# A nanobody against a DUF296 protein, mutation by mutation

The surface this nanobody covers takes in one face of a helix, several strands and a few acidic loop residues, mixing hydrophobic patches with charged side chains and exposed backbone. It belongs to a DUF296 domain-containing protein from an Acidobacteriota bacterium. Every structure and binding outcome here is a computational prediction, not a measurement.

Target sequence: MKSQTFPQHRDHLLVLNPNDEFFACLTEFAKKTGIEGARFAAIGAFESSTVAYWNRETRQYENMEVSEQVEVASLSGSIGRSGDDVKIHAHAVLDRRYGSAIGGHLVRGVVYPTLEIFVVDYGTRLTRRMDDKTGLWLLDL

Starting nanobody: EVQLVESGGGLVQAGGSLRLSCVASGINISNHYIAWYRQPPGNERDWVATIILKYKFYADSVKGRFTVSRDNAKNTLYLQMNSLEPEDTATYYCWDKMNSIWGQGTLVTVSS

Residues are numbered sequentially along each chain, without an antibody numbering scheme. Mutations always belong to the binder, and the target's residues are marked as such.

In the starting model, the binder's CDR1 and CDR2 loops meet the helix around target F23 and A24. CDR3 runs past target Q60, Y61 and N63, while the framework reaches target D84, D85, K87, R129 and W137. Each candidate is built on the best design so far and compared with it, beginning with this one.

## F57Y + S100A

What is the predicted verdict on F57Y + S100A: tighter, looser or the same binding?

Result: Much looser, so the starting design stays.

F57 in CDR2 lies against target A24, T27 and E28, and S100 in CDR3 against target Y61. The mutations add a hydroxyl at one site and remove one at the other. The candidate cannot be placed reliably on the target, so neither can be singled out.

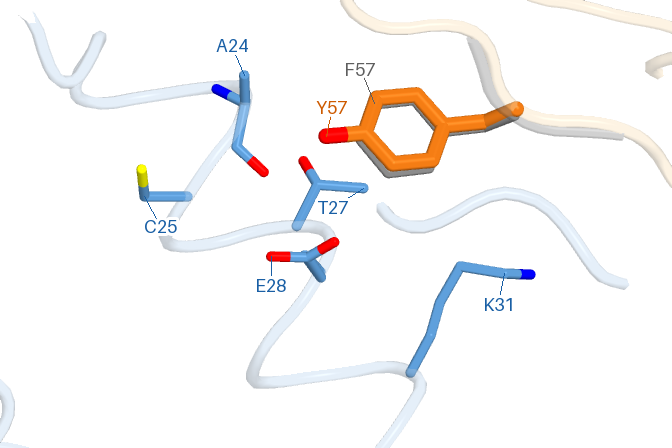
F57Y laid onto the earlier pose near target A24, T27 and E28, with the old side chain gray, the new one orange and target residues blue. Throughout, dashed lines are the polar contacts of just the one model drawn; some don't hold up in repeat predictions, and the text doesn't count them.

## I52T + F57G + S100D

Is it true that I52T + F57G + S100D would leave predicted binding unaffected?

Result: No, it drops sharply, and the mutations are discarded.

I52 in CDR2 covers target F23 and A24. Threonine there and glycine at 57 plausibly strip hydrophobic cover from the helix, while aspartate puts a charge beside target Y61. With no trustworthy pose, this remains inference.

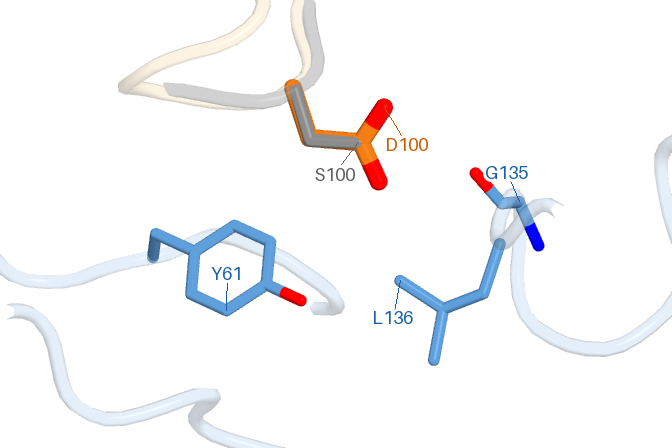
S100D laid onto the earlier pose, with target Y61, G135 and L136.

## Y55R + K97F + S100V

Would Y55R + K97F + S100V make a stronger or a weaker predicted binder?

Result: Far weaker, it seems. Nothing carries forward.

Y55 in CDR2 rests on target A24, and K97 in CDR3 on target F23. The candidate trades a ring for a charge at 55, does the reverse at 97 and makes 100 nonpolar. Its placement is too uncertain to show which matters.

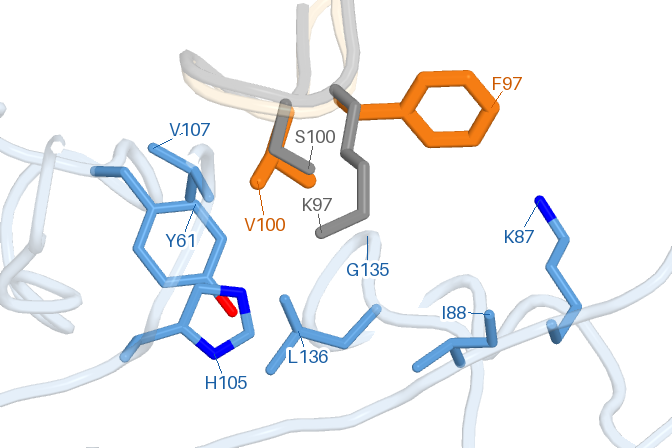
K97F and S100V laid onto the earlier pose, near target Y61, K87 and I88.

## Y55R + F57H + N99S

Does Y55R + F57H + N99S impair predicted binding?

Result: Yes, severely. The starting design stays.

Two aromatic residues facing the helix become more polar, and N99 in CDR3, which hydrogen-bonds to target N63, is shortened. No dependable pose emerges, though a small nonpolar residue like target A24 probably offers arginine little.

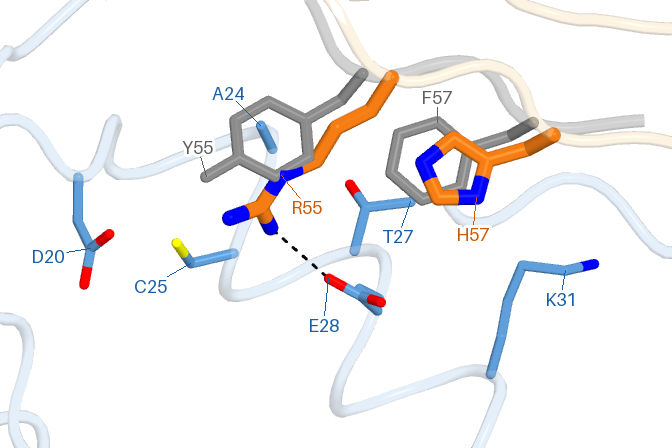
Y55R and F57H, with target A24, T27 and E28.

## A59G + I101F

Tighter, looser or the same: what is predicted for A59G + I101F?

Result: Tighter. This becomes the best design so far.

Position 59 in CDR2 only grazes target D84 as either residue, and phenylalanine at 101 in CDR3 lies against target Q60 as isoleucine did. Farther away, Y33 in CDR1 gains a hydrogen bond to target E21 and contact with target E21 and R108. A small shift in the pose may be responsible, since the mutated sites explain little.

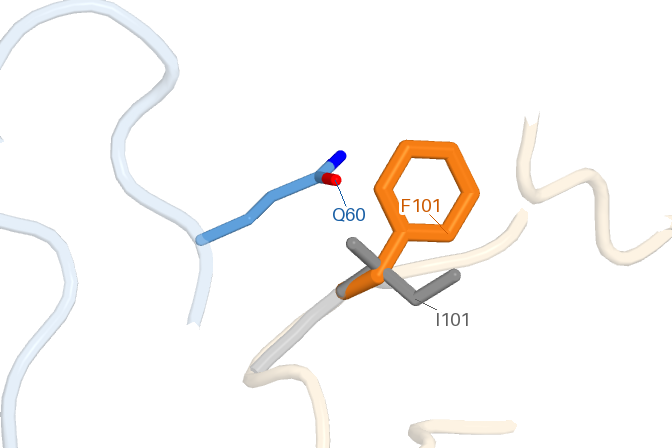
I101F beside target Q60.

## L53Q + G59S + S100N

Would L53Q + G59S + S100N leave predicted binding as it is?

Result: No, it rises, and all three mutations carry forward.

Glutamine at 53 in CDR2 keeps leucine's contact with target E21, and a polar side chain may better suit that acidic neighbor. S59 settles against target D84. N100 keeps both the contact with target Y61 and the hydrogen bond to target G135's backbone that serine makes in the preceding model. The backbone of M98 also recovers a hydrogen bond to target N63. The credit belongs to the set.

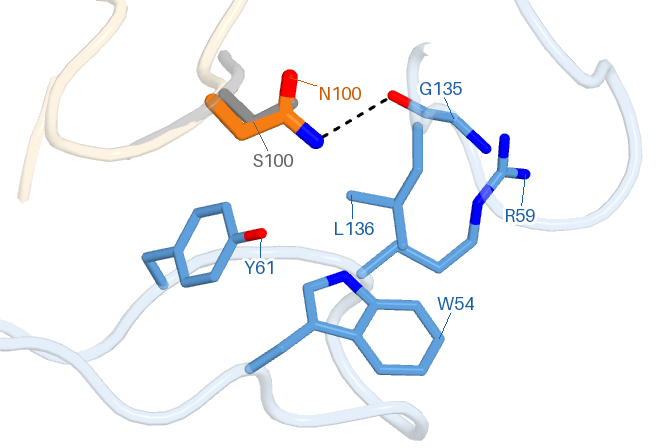
S100N, with target Y61, G135 and L136.

## I34M + S59A + M98E

Is I34M + S59A + M98E expected to bind more strongly or more weakly?

Result: Far more weakly, so it is set aside.

M98 in CDR3 spreads across target T50, V107 and R108. Glutamate keeps only target V107 and loses the backbone bond to target N63, suggesting that this patch prefers a nonpolar chain despite the arginine. A59 pulls away from target D84, while position 34 in CDR1 makes no consistent contact either way. K97 also leaves target F23, and N99 loses a backbone hydrogen bond with target Y61.

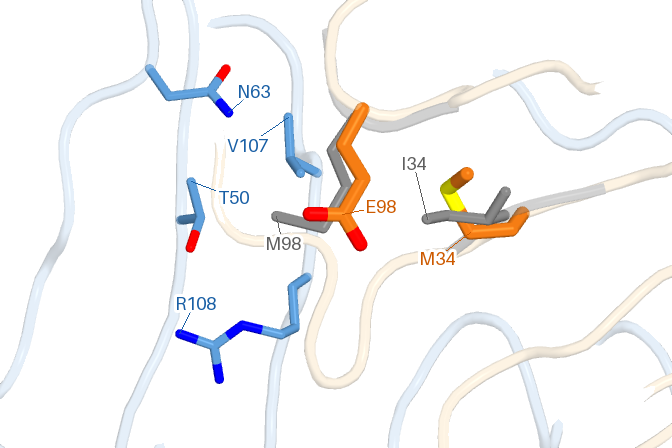
M98E and I34M, with target T50, N63, V107 and R108.

## N31D + Y33F

Does N31D + Y33F harm binding in the prediction?

Result: Yes, binding is impaired, and neither mutation is kept.

Aspartate at 31 in CDR1 merely brushes target R108, as asparagine does, with no salt bridge. Y33 now rests on target F23 alone, and phenylalanine adds target E21 and R108. Yet M98 and N99 lose their backbone bonds to target N63 and Y61, so the extra contact may come at CDR3's expense.

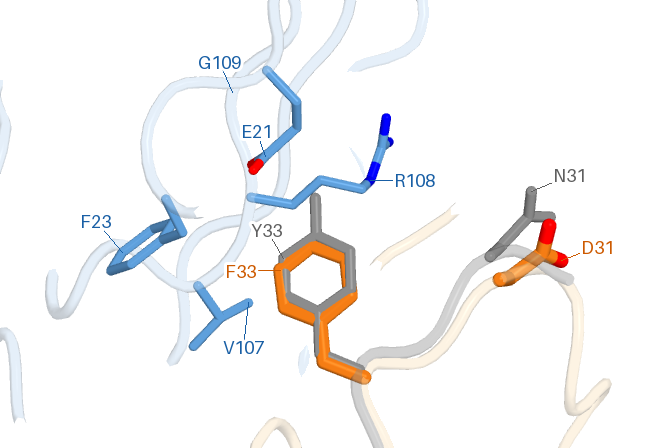
Y33F and N31D, with target E21, F23 and R108.

## N31W + S59A + M98W

What is the computed verdict on N31W + S59A + M98W?

Result: Much looser binding. The best design so far is unchanged.

W31 finds no lasting partner, and A59 again draws back from target D84. W98 touches target V107 and R108 and hydrogen-bonds to the former's backbone, but gives up target T50 and N63. N99 loses its backbone bond with target Y61. A rigid ring may fit less well here than flexible methionine.

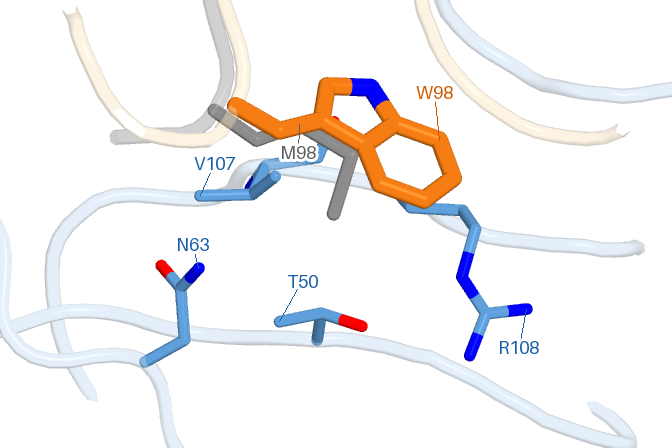
M98W, with target T50, N63, V107 and R108.

## T50I + N99F

Is it true that T50I + N99F makes no difference to predicted binding?

Result: No, it drops, and the pair is discarded.

The binder's T50 in CDR2 skims target D85, whereas isoleucine has no regular contact. F99 keeps the backbone bond with target Y61 but can only lean on target N63, where asparagine hydrogen-bonded. M98's bond to target N63 goes too, as do the contacts of S59 with target D84 and W95 with target W137. The added bulk may unsettle the fit.

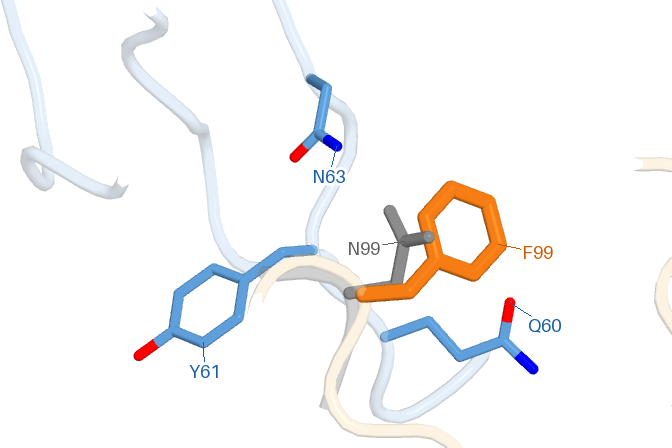
N99F, with target Q60, Y61 and N63.

## N99T + F101I

Would N99T + F101I be a stronger or a weaker candidate in the prediction?

Result: Stronger, it seems. It is now the best design so far.

T99 gives up the side-chain hydrogen bond to target N63 but keeps the backbone bond with target Y61. Position 101 returns to isoleucine, still against target Q60. The contacts do not explain the gain, although both new residues branch at the beta carbon, which could favor an extended backbone alongside the target's strand.

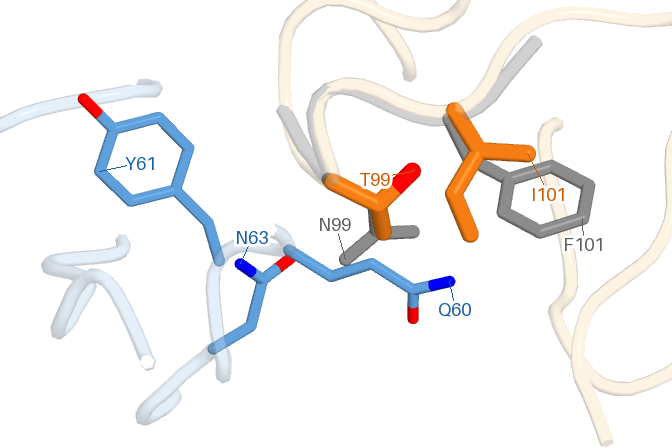
N99T and F101I, with target Q60, Y61 and N63.

## I52G + M98S

Does I52G + M98S impair modelled binding?

Result: Yes, heavily, and it goes no further.

The candidate has no credible pose. Glycine removes the side chain covering target F23 and A24, and serine is probably too short to span target T50, V107 and R108. Two hydrophobic anchors go at once, so their costs cannot be separated.

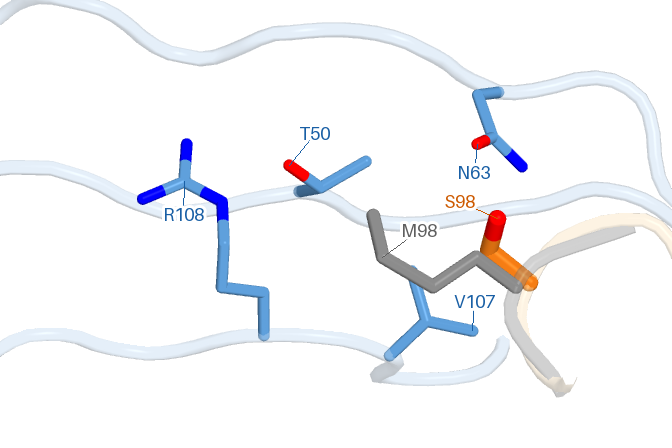
M98S laid onto the earlier pose, with target T50, V107 and R108.

## N31Y + Y33D + Y55F

Is N31Y + Y33D + Y55F predicted to bind more tightly, more loosely or the same?

Result: Much more loosely. None of the three is kept.

Y31 stays marginal at target R108, and F55 keeps tyrosine's contact with target A24. D33, however, leaves target F23 and only grazes target V107. I52 also loses target F23, F57 shifts from target A24 toward K31, and K97 loses its hydrogen bond to target I88's backbone. Putting a charge in place of the ring at 33 plausibly disrupts this hydrophobic cluster.

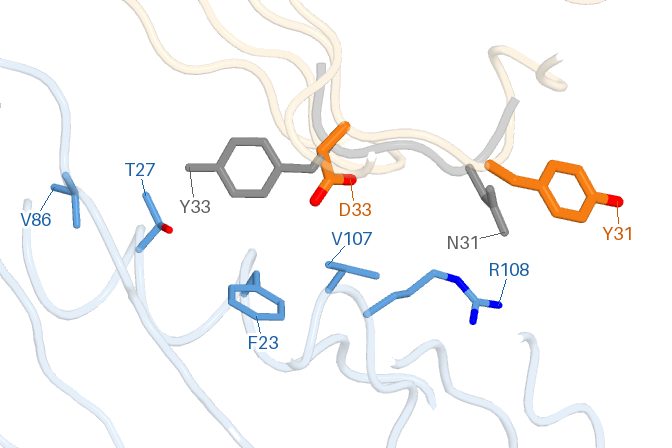
N31Y and Y33D, with target F23, V107 and R108.

## Y55R + K97W

Would predicted binding be unaffected by Y55R + K97W?

Result: No, it falls steeply, and both are dropped.

K97 lays its chain against target F23 and hydrogen-bonds to target I88's backbone, a double role that tryptophan may be too bulky to fill. Arginine again replaces the ring on target A24. As with the earlier Y55R candidates, no reliable pose appears, but that mutation is never tested alone.

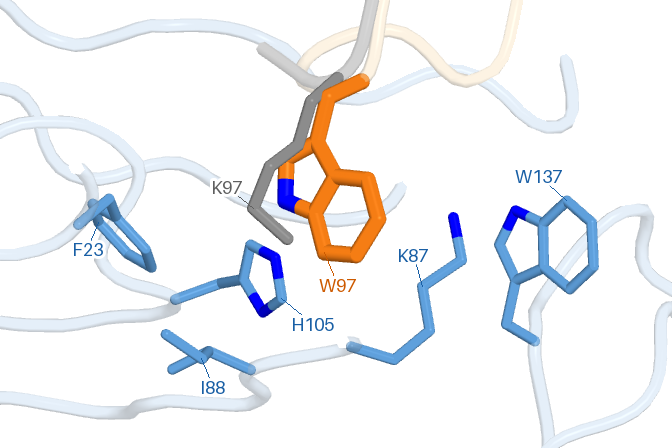
K97W laid onto the earlier pose, with target F23, K87 and I88.

## F57Y + N100G

Does F57Y + N100G give a stronger or a weaker predicted binder?

Result: A far weaker one, so the best design so far stands.

Y57 touches target T27 and K31, abandoning target A24 and E28. G100 has little contact with target Y61 and no side chain to bond with target G135. I52 also leaves target F23, and S59 leaves target D84. The hydroxyl may displace the ring along the helix, though the loss at 100 could matter as much.

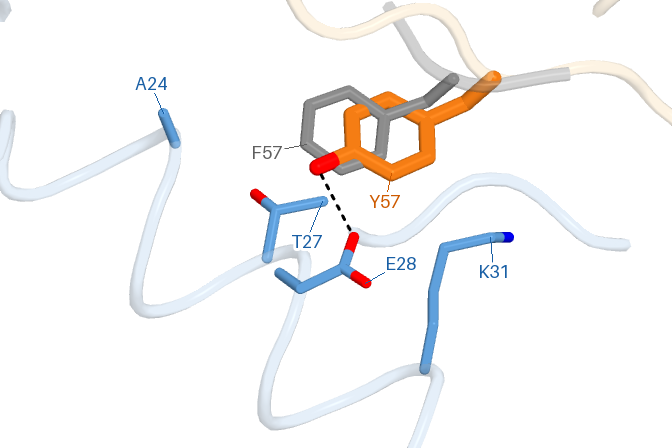
F57Y, with target A24, T27, E28 and K31.

## I52Y + I101S

Is I52Y + I101S expected to impair binding?

Result: Yes, greatly. The pair is not carried forward.

Both new side chains form hydrogen bonds, Y52 to target E21 and S101 to target Q60. But position 52 loses target F23 and position 101 loses its snug fit against target Q60. Y33 also leaves target F23, F57 leaves target A24, and M98 leaves target T50. Polar bonds apparently fail to repay the lost packing.

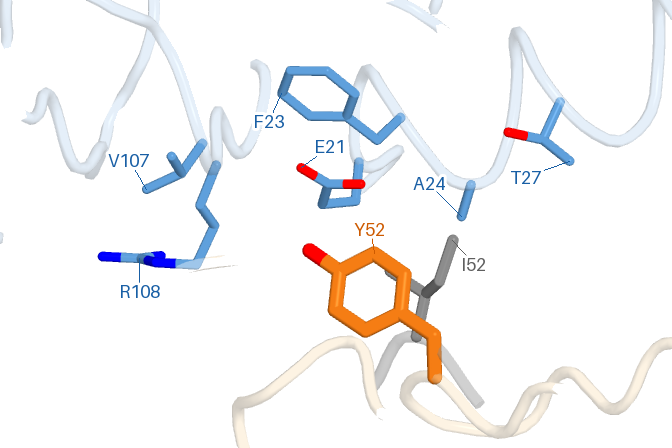
I52Y, with target E21, F23 and A24.

## Y33D + I101V

Tighter, looser or the same: where does the prediction put Y33D + I101V?

Result: Looser, and both mutations are set aside.

V101 preserves the contact with target Q60, but D33 only brushes target F23 and V107. I52 and K97 both lose target F23, and K97 loses its bond to target I88. The resemblance to the other Y33D candidate points to aspartate as the likelier cause.

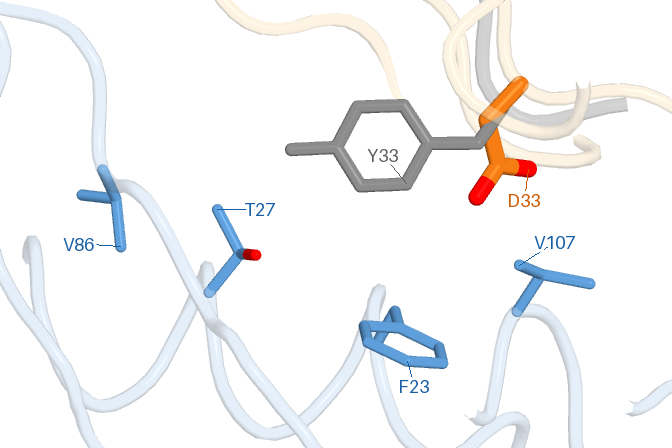
Y33D, with target F23, T27, V86 and V107.

## I52L + Y55L

Is it true that I52L + Y55L would leave modelled binding intact?

Result: No, it drops, and neither is kept.

L52 still covers target F23 and A24, and L55 adds target E28 to its contact with target A24. Their neighbors shift, however: Y33 loses target F23, F57 moves from target A24 toward K31, and S59 loses target D84. Shape seems to matter here as well as hydrophobicity.

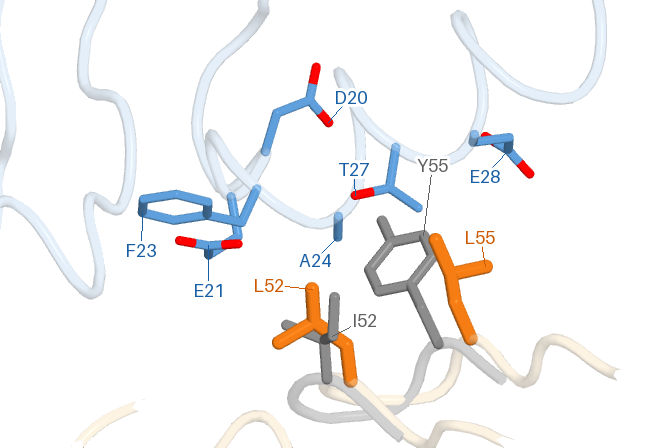
I52L and Y55L, with target F23, A24 and E28.

## The best design and what this target wants

The best design overall is the N99T + F101I candidate, which differs from the start by L53Q + A59S + N99T + S100N. It is predicted to bind far better than the starting design, with a confidently modelled interface.

Final nanobody: EVQLVESGGGLVQAGGSLRLSCVASGINISNHYIAWYRQPPGNERDWVATIIQKYKFYSDSVKGRFTVSRDNAKNTLYLQMNSLEPEDTATYYCWDKMTNIWGQGTLVTVSS

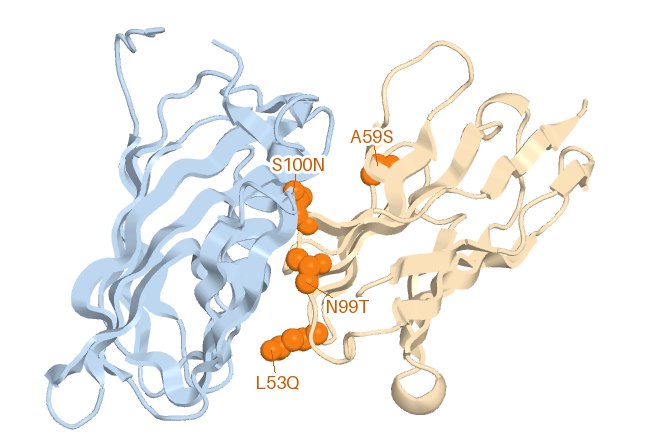
The final complex, with the target pale blue, the binder pale orange and side chains that differ from the start as orange spheres.

Every candidate changes several residues, so preferences at single positions are inferences. At the helix, the predictions favor a closely fitted, largely hydrophobic cluster: Y33, I52 and the chain of K97 around target F23, with I52, Y55 and F57 over target A24. Polar Q53 and small S59 suit the acidic edges at target E21 and D84.

In CDR3, they favor lysine at 97 reaching target I88's backbone, and flexible methionine at 98 across target T50, V107 and R108. Position 99 does well with compact threonine, its backbone bonded to target Y61. Position 100 suits a small, neutral hydrogen-bond donor such as asparagine for target G135, and 101 a sizable hydrophobic residue against target Q60.

The framework supplies the rest, though these residues are never varied: Y37 hydrogen-bonds to target D85 and K87, E44 forms a salt bridge with target R129, W47 lies on target D84 and D85, and W102 on target M130 and W137. D60 makes a backbone hydrogen bond with target D84 despite their like charges.

The predictions argue against new charges at 33, 55 or 98, against shrinking 52, 57 or 98, and against bulky rings at 52, 97, 98 or 99. Above all, they disfavor gaining a local contact at the cost of the packing around target F23 and A24 or CDR3's backbone bonds to target Y61 and N63.